The target was a polymerase beta nucleotidyltransferase domain-containing protein, possibly just one domain of it. Its site combined an acidic patch on strands and loops with helices bearing aromatic, aliphatic and charged side chains.

Target sequence: MKDDLRREIESALREENFTLVKIILFGSRARGNHTSESDWDILIVVKEQLSPVKKRDIWLKIYRALHRKFPGNSFDIIIKSEQEFESEKSVVNTISSEAMKEGILL

Starting antibody Fv: VH: EVQLVESGGDLVKPGGSLKLSCAASGFTFRDYYMSWVRQTPDKRLEWVATIYKGSNVGYYPDTVKGRFTISRDNAKNTLYLQMSSLKSEDTAMYYCTRSTYLKSPGSKQFSYWGQGTSVTVSS VL: NIMMTQSPSSLAVSAGEKVTMNCKSSQSLPDFGPGKQPLAWYQQKPGQSPKLLIYWVSSRYSGVPDRFTGSGSGTDFTLTISSVQTEDLAVYYCHQFDPNFLFTFGGGTKLEIK

The predicted pose of the binder on its target:
């Protein structure tokens, strides 16, 4: 399933001319204390700067792709530019820092 | 049973500060997004802030950004709203809500609300 | 920002009558699948907190009677009460949510029973 997640996300990003930097699974599924009902908490880092409109559009494309491929799963998808990720990953109480602390690279 | 109990509402002067609390029970608090929604005297509902699950990362509308800070203490199952530079238009009943932000078909936004705590900003 | 406009602002009907109230968004809401747009309805009875009534346009929340029906798409959404009961006296709010964490509510429709 993790390899299929990466493929779907990478494909959606490529179609929109975004450059995938990394995908980080975090939260309970990365910690290993999840249930079958637990969210897939996914941080997607792309090279390009993101306007709010572009972020919404690619978010929707990825959401649709994952829902179609993996029905019955719940995804919490967060998209950040590389610049945002690098500036935040060492700042306490950010999504990027939580992903760095407990995340699994996909 | 899910319960949300707000407290800390008060009468304050313009420019003042106030911290609201919301005690949560009946669910695994750290696994949920939480929000504050306010109801002004004319009965309009306004979203005020949302906090990510398991973190203190908050999101705000422009009307309160820079003045309000949402936070949580997962060990105490408590949500907070720190308000500063208060204005008369901040007068409202403040509700604590359990929320989910766009996860999957079937996700329910603001499915549980507390009873509210009243904030009045007046000279 | 997506603005939500509700109409009418108030109405009064007799028990047993059909009621229709409208909610219009300033932009088309995103489609997450067949009939799945991020639009909800809340009911607030006098002296109470709002309660979730309808989510994802047409899905009734647990315990909501069959007389409540949500419908619509794009920018135009409707809440219908097929046979109004006296306990339905409330203000009804529509609400939209999107992936940029921008939540907005309509101004409400006050339903009174004659």
């Amino acid at each position: 399933m993790k390899d299929d997640l990466r493929r779907e996300i990478e494909s959606a990003l490529r179609e929109e001319n975004f450059t995938l930097v990394k995908i980080i699974l975090f939260g309970s599924r990365a910690r290993g204390n999840h249930t079958s009902e637990s969210d897939w908490d996914i941080l997607i880092v792309v090279k390009e700067q993101l306007s709010p409109v572009k972020k919404r559009d690619i978010w929707l494309k990825i959401y649709r792709a994952l829902h179609r491929k993996f029905p019955g799963n719940s995804f919490d998808i967060i998209i950040k530019s590389e610049q945002e990720f690098e500036s935040e990953k060492s700042v306490v109480n950010t999504i990027s820092s939580e992903a760095m602390k407990e995340g699994i690279l996909l | 049973e899910v319960q949300l109990v707000e407290s800390g509402g008060d009468l304050v002067k313009p420019g003042g500060s106030l911290k609201l609390s919301c005690a949560a029970s009946g669910f695994t608090f750290r696994d949920y997004y939480m929000s504050w929604v306010r109801q002004t005297p004319d009965k309009r509902l306004e979203w005020v802030a949302t906090i990510y699950k398991g973190s203190n990362v908050g999101y705000y509308p422009d009307t309160v950004k820079g003045r309000f800070t949402i936070s949580r203490d997962n060990a105490k199952n408590t949500l907070y709203l720190q308000m500063s530079s208060l204005k008369s238009e901040d007068t409202a009943m403040y509700y604590c809500t359990r929320s989910t932000y766009l996860k999957s078909p079937g996700s329910k936004q603001f499915s549980y609300w507390g009873q509210g705590t009243s904030v009045t900003v007046s000279s | 920002n997506i603005m939500m406009t509700q109409s009418p602002s108030s109405l009064a009907v007799s028990a047993g009558e059909k009621v229709t109230m409208n909610c219009k968004s300033s932009q088309s809401l995103p489609d997450f699948g067949p009939g799945k747009q991020p639009l909800a309805w809340y009911q607030q009875k006098p002296g109470q907190s709002p309660k979730l009534l309808i989510y994802w346009v047409s899905s009734r929340y647990s315990g909501v009677p069959d007389r409540f029906t949500g419908s619509g798409s794009g920018t135009d959404f409707t809440l219908t009460i097929s046979s109004v009961q006296t306990e339905d006296l409330a203000v009804y709010y529509c609400h939209q949510f999107d992936p940029n964490f921008l939540f907005t509510f309509g101004g409400g429709t006050k339903l009174e029973i004659k």

All structures and binding outcomes here were predicted by modeling, and none was measured. Antibody residues are marked heavy or light and numbered sequentially along each chain; unmarked residues are the target's.

Step 1 was light p.Pro99Phe, at a CDR-L3 position with no stable target contact. Predicted affinity was essentially unchanged. The ring reached Arg56 and Trp59, but heavy Leu102 left Trp59, so one contact may simply have replaced another.

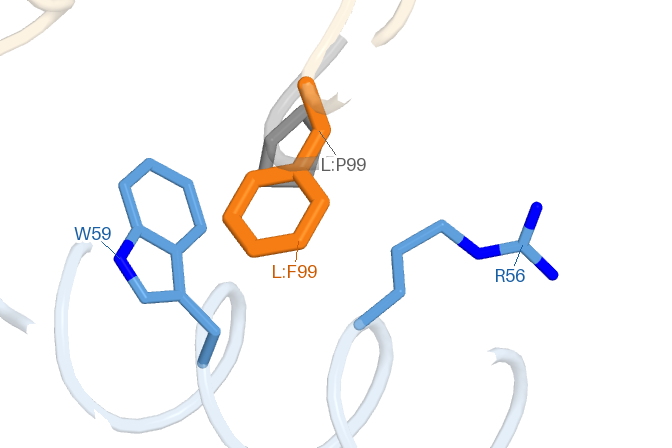
Light p.Pro99Phe beside Arg56 and Trp59, with the old side chain gray, the new one orange and target residues blue. Dashes in these pictures mark polar contacts in a single prediction; the description keeps to bonds found in a majority of the models.

Step 2, heavy p.Lys53Ala, removed a CDR-H2 lysine salt-bridged to Asp39, Asp41 and Asp76. This was predicted to weaken binding. No reliable pose emerged, but the acidic patch probably needed that positive charge.

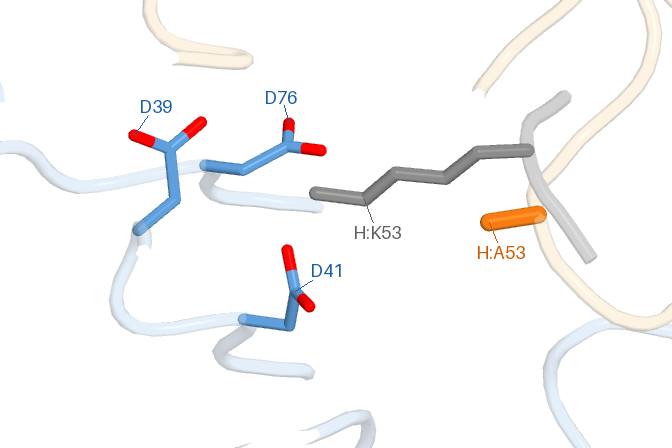
Heavy p.Lys53Ala with Asp39, Asp41 and Asp76.

In step 3, heavy p.Asn56Tyr replaced a CDR-H2 residue resting against Asn93. Predicted affinity was lower. The complex could not be modeled confidently, so poor room for the ring was only a guess.

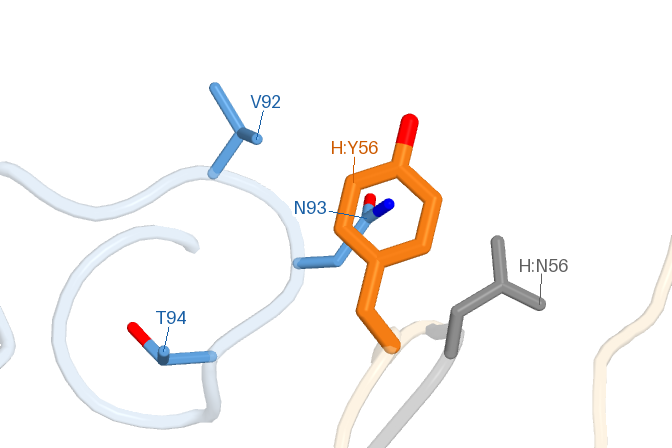
Heavy p.Asn56Tyr overlaid on the earlier pose, near Val92, Asn93 and Thr94.

Step 4, heavy p.Lys103Phe, changed a CDR-H3 lysine paired with Asp39. Predicted binding held level. Phenylalanine met Trp59 and its backbone hydrogen-bonded to Tyr63, while heavy Tyr101 reached Asp39 and heavy Leu102 left Trp59. Gains and losses apparently balanced.

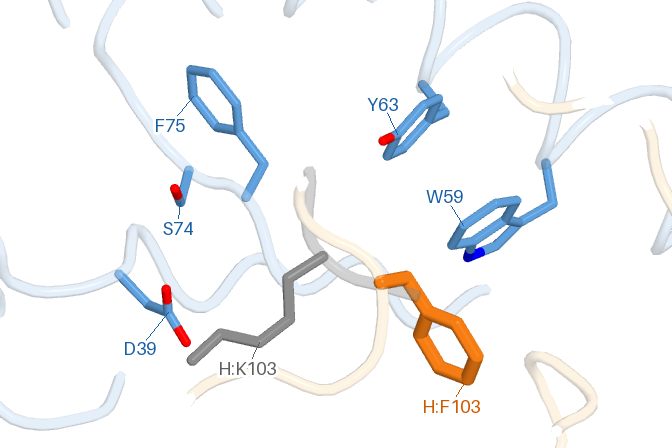
Heavy p.Lys103Phe among Asp39, Trp59 and Tyr63.

Step 5 was heavy p.Leu102Ile + light p.Phe32Leu. Both old residues touched Trp59, and the CDR-L1 phenylalanine also covered Leu60 and Tyr63. The pair was predicted to bind about as well as the start. Of the two, only light Leu32 lost Trp59, perhaps offset by heavy Tyr101 meeting Asp76.

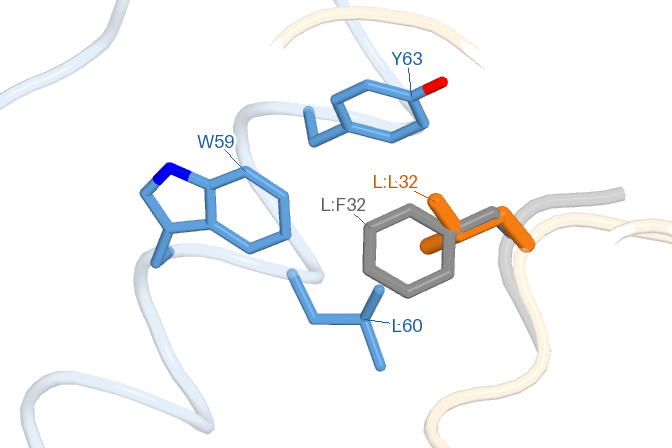
Light p.Phe32Leu against Trp59, Leu60 and Tyr63.

Step 6, heavy p.Asn56Thr + light p.Pro99Tyr, revisited the Asn93 neighbor and the noncontacting proline. Predicted affinity hardly moved. Threonine added a backbone-to-backbone hydrogen bond with Asn93, and tyrosine lay against Arg56 and Trp59. However, the pose shifted and the heavy chain lost packing at Ile78, Trp59 and Asp39, plausibly canceling the gains. The start remained the current lead.

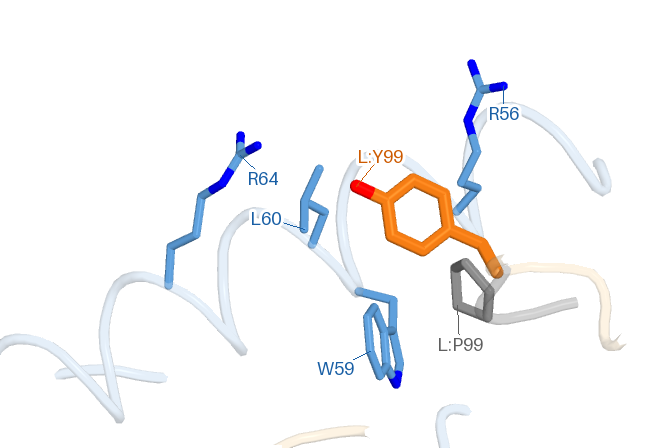
Light p.Pro99Tyr near Arg56 and Trp59.

Step 7 was heavy p.Tyr52Arg + light p.Asn100Tyr. The old CDR-H2 tyrosine touched Ile78 and Ile95, and the CDR-L3 asparagine touched Arg56. Predicted affinity was higher, making this the current lead. Heavy Arg52 lay along Phe26 and Ile95 and formed salt bridges with Asp41, Asp76 and Glu98, while light Tyr100 covered Lys55, Arg56 and Trp59. Arginine's long stem and charged tip seemed suited to acids bordered by nonpolar residues, though this step could not separate the two mutations.

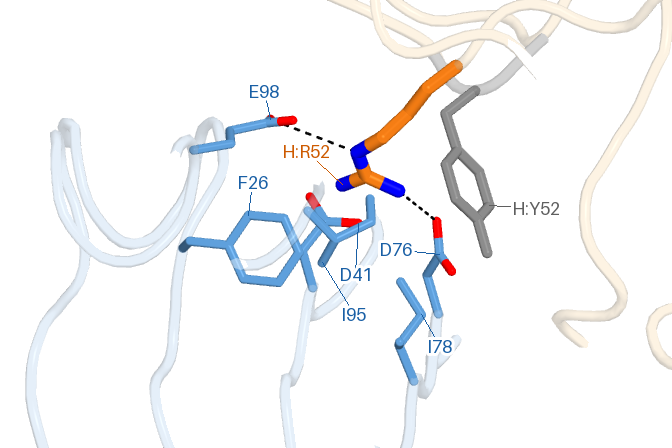
Heavy p.Tyr52Arg with Phe26, Asp41, Asp76, Ile78, Ile95 and Glu98.

Step 8 combined heavy p.Tyr33Arg + light p.Phe32Met + light p.Phe101Ala. The CDR-H1 tyrosine hydrogen-bonded to Asp76, light Phe32 covered the Trp59 helix, and light Phe101 had no lasting contact. The trio was predicted to bind worse. Arginine paired with Asp76, methionine kept the helix contacts and alanine made none, but heavy Leu102 lost Trp59 and heavy Lys103 lost Ser74 and its Asp39 bridge. The removed rings may have supported the loops.

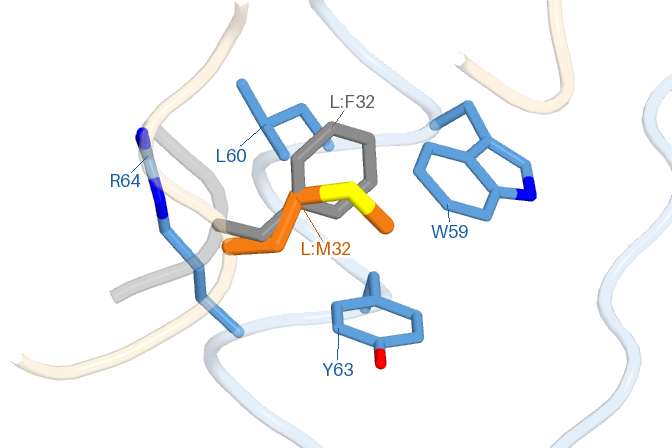
Light p.Phe32Met beside Trp59, Leu60 and Tyr63.

Step 9, light p.Tyr100Lys, exchanged the ring lying on Lys55, Arg56 and Trp59. Predicted affinity fell. Lysine found no stable partner, and heavy Lys103 again lost Ser74 and its Asp39 bridge. Lost aromatic packing and repulsion from basic neighbors were both plausible causes.

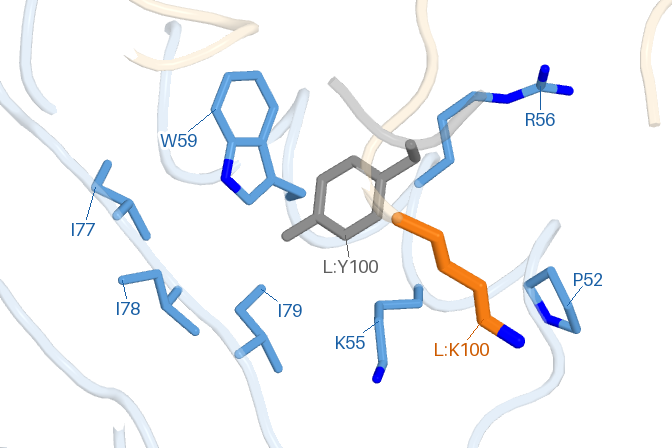
Light p.Tyr100Lys near Lys55, Arg56 and Trp59.

Step 10 was heavy p.Ser55Ala + heavy p.Tyr101Ile + light p.Tyr100Asn. The serine hydrogen-bonded to Glu98, heavy Tyr101 touched Trp59 and Asp76, and light Tyr100 sat as before. Together they were predicted to weaken binding. Alanine only grazed Glu98, isoleucine made no steady contact, and asparagine just brushed Pro52. Any of these losses could have contributed.

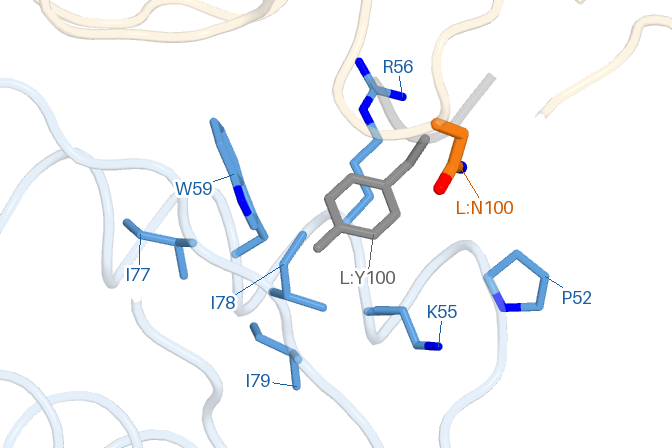
Light p.Tyr100Asn with Pro52, Lys55, Arg56 and Trp59.

Step 11, heavy p.Ser55Arg, changed only the CDR-H2 serine bonded to Glu98. Predicted affinity was far lower. Arginine touched Ile95 and formed a salt bridge with Glu98, so its contacts did not explain the drop.

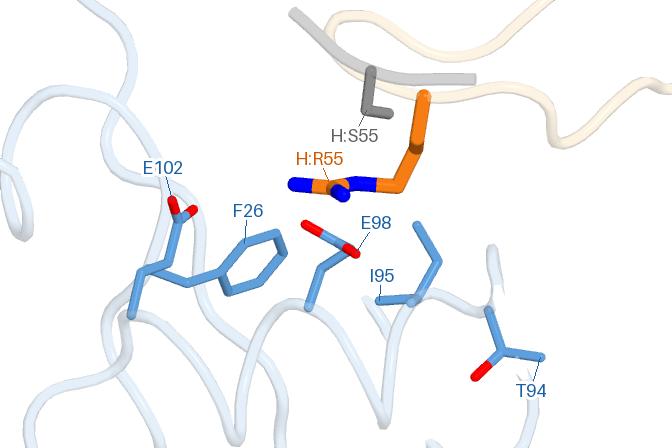
Heavy p.Ser55Arg near Ile95 and Glu98.

In step 12, heavy p.Val57Leu enlarged a CDR-H2 residue nestled against Asn93, Thr94 and Ile95. The variant was predicted to bind worse. Leucine retained only Ile95, and both heavy Leu102 and light Phe32 lost Trp59, suggesting that the extra length disturbed how the antibody sat.

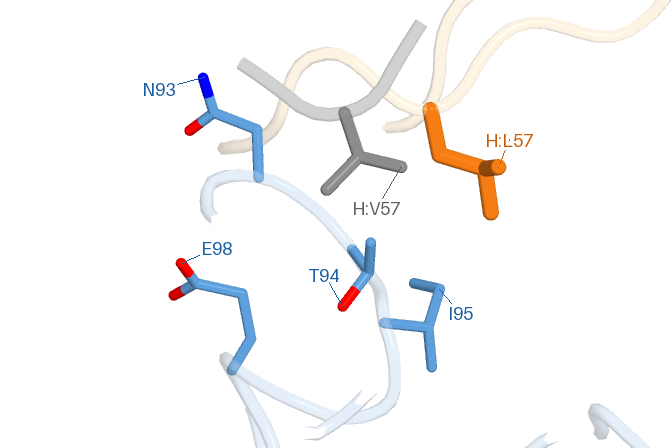
Heavy p.Val57Leu beside Asn93, Thr94 and Ile95.

Step 13, heavy p.Ser55Ile, again replaced the serine bonded to Glu98. It was predicted to strengthen binding and joined the current lead. Isoleucine settled against Ile95 and Glu98, while heavy Lys103 traded Ser74 for backbone hydrogen bonds to His67 and Phe75. Medium-sized nonpolar bulk seemed to fit here, with alanine perhaps too small and arginine too long or too polar.

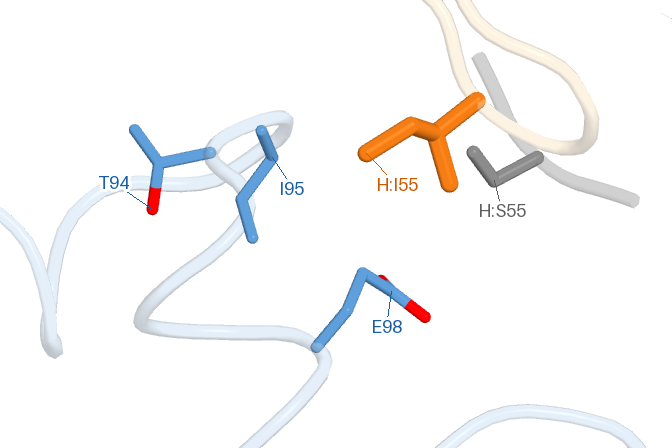
Heavy p.Ser55Ile with Thr94, Ile95 and Glu98.

Step 14 was heavy p.Phe110Glu + light p.Phe32Tyr + light p.Pro99Phe. Only light Phe32 had stable contacts, with Trp59, Leu60 and Tyr63. Predicted affinity rose, and all three entered the current lead. Tyrosine kept those contacts, and the other two still made none. Heavy Lys103 exchanged its Asp39 packing and its His67 and Phe75 bonds for hydrogen bonds to Tyr63 and the Glu37 backbone. The contacts offered no clear explanation, and no single mutation could be credited.

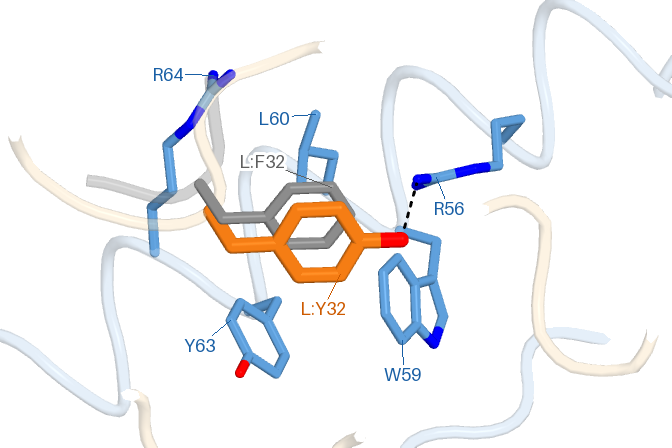
Light p.Phe32Tyr against Trp59, Leu60 and Tyr63.

Step 15, heavy p.Tyr33Lys + heavy p.Ser104Thr + light p.Tyr32Leu, altered residues touching Asp76, His67 and the Trp59 helix, respectively. It was predicted to bind much worse. Threonine kept His67 and bonded to the Asn73 backbone, but lysine lost Asp76, leucine held only Tyr63, and heavy Lys103 released Glu37. Losing the tyrosines was a plausible cause, although leucine at light 32 had been tolerated in step 5.

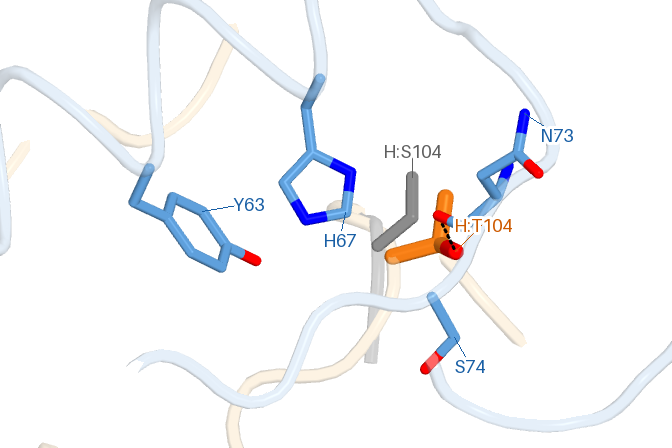
Heavy p.Ser104Thr near His67 and Asn73.

Step 16 was heavy p.Arg30Gln + heavy p.Val57Asp + light p.Asp98Gln. The arginine sat near the like-charged Arg31, the valine touched Thr94, and light Asp98 paired with Arg56. Predicted affinity was lower. Heavy Gln30 had no steady partner, heavy Asp57 skimmed Asn93 and Ile95, and light Gln98 scarcely reached Arg56. Heavy Asp31 also lost its bridge to Arg31, and heavy Lys103 switched hydrogen-bond partners. These losses probably outweighed any relief from repulsion.

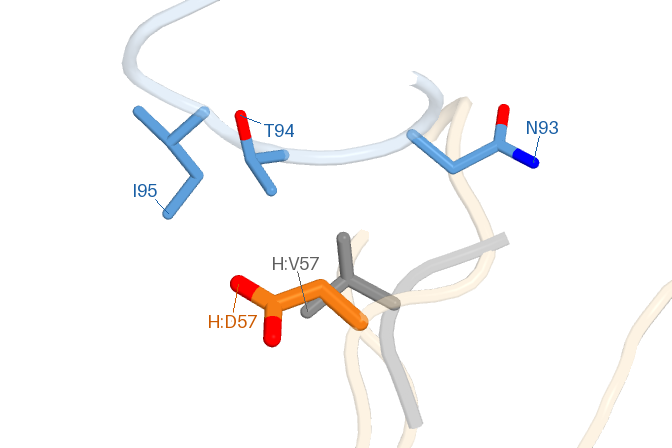
Heavy p.Val57Asp beside Asn93, Thr94 and Ile95.

Step 17, heavy p.Arg52Val, replaced the arginine lying on Phe26 and Ile95 and bridging Asp41 and Asp76. This was predicted to weaken binding sharply. Valine made only glancing contact with Ile95, and heavy Lys103 lost its Glu37 bond. The position apparently needed both reach and positive charge.

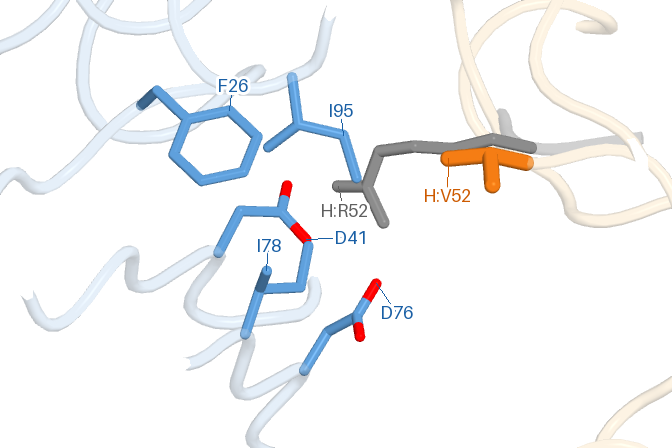
Heavy p.Arg52Val with Phe26, Asp41, Asp76 and Ile95.

The best design came from step 14 and was predicted to bind far better than the start, with a confidently modeled interface. It carried heavy p.Tyr52Arg + heavy p.Ser55Ile + heavy p.Phe110Glu + light p.Phe32Tyr + light p.Pro99Phe + light p.Asn100Tyr.

Final Fv: VH: EVQLVESGGDLVKPGGSLKLSCAASGFTFRDYYMSWVRQTPDKRLEWVATIRKGINVGYYPDTVKGRFTISRDNAKNTLYLQMSSLKSEDTAMYYCTRSTYLKSPGSKQESYWGQGTSVTVSS VL: NIMMTQSPSSLAVSAGEKVTMNCKSSQSLPDYGPGKQPLAWYQQKPGQSPKLLIYWVSSRYSGVPDRFTGSGSGTDFTLTISSVQTEDLAVYYCHQFDFYFLFTFGGGTKLEIK

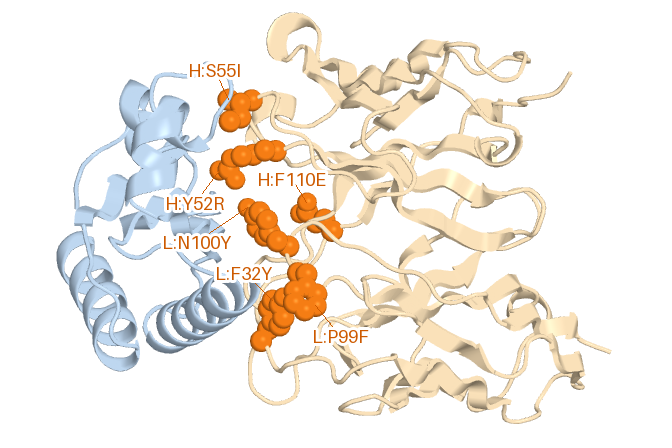
The whole final complex, with the target pale blue, the antibody pale orange and side chains changed from the start as orange spheres.

Above all, the predictions favored positive charge facing Asp39, Asp41 and Asp76, supplied by heavy Arg52 and heavy Lys53. Beside Thr94 and Ile95, they preferred compact, branched hydrophobes: isoleucine at heavy 55 and valine at heavy 57. Tyrosine beat lysine at light 100, although it had no steady contact in the final model. Weaker evidence, from combined mutations, supported keeping heavy Tyr33 on Asp76, an aromatic at light 32 over Trp59, Leu60 and Tyr63, and light Asp98 opposite Arg56.

The predictions disfavored short neutral residues at heavy 52 or 53, arginine at heavy 55, tyrosine at heavy 56 and leucine at heavy 57. An added salt bridge or aromatic contact did not by itself ensure higher predicted affinity, especially when contacts elsewhere were lost.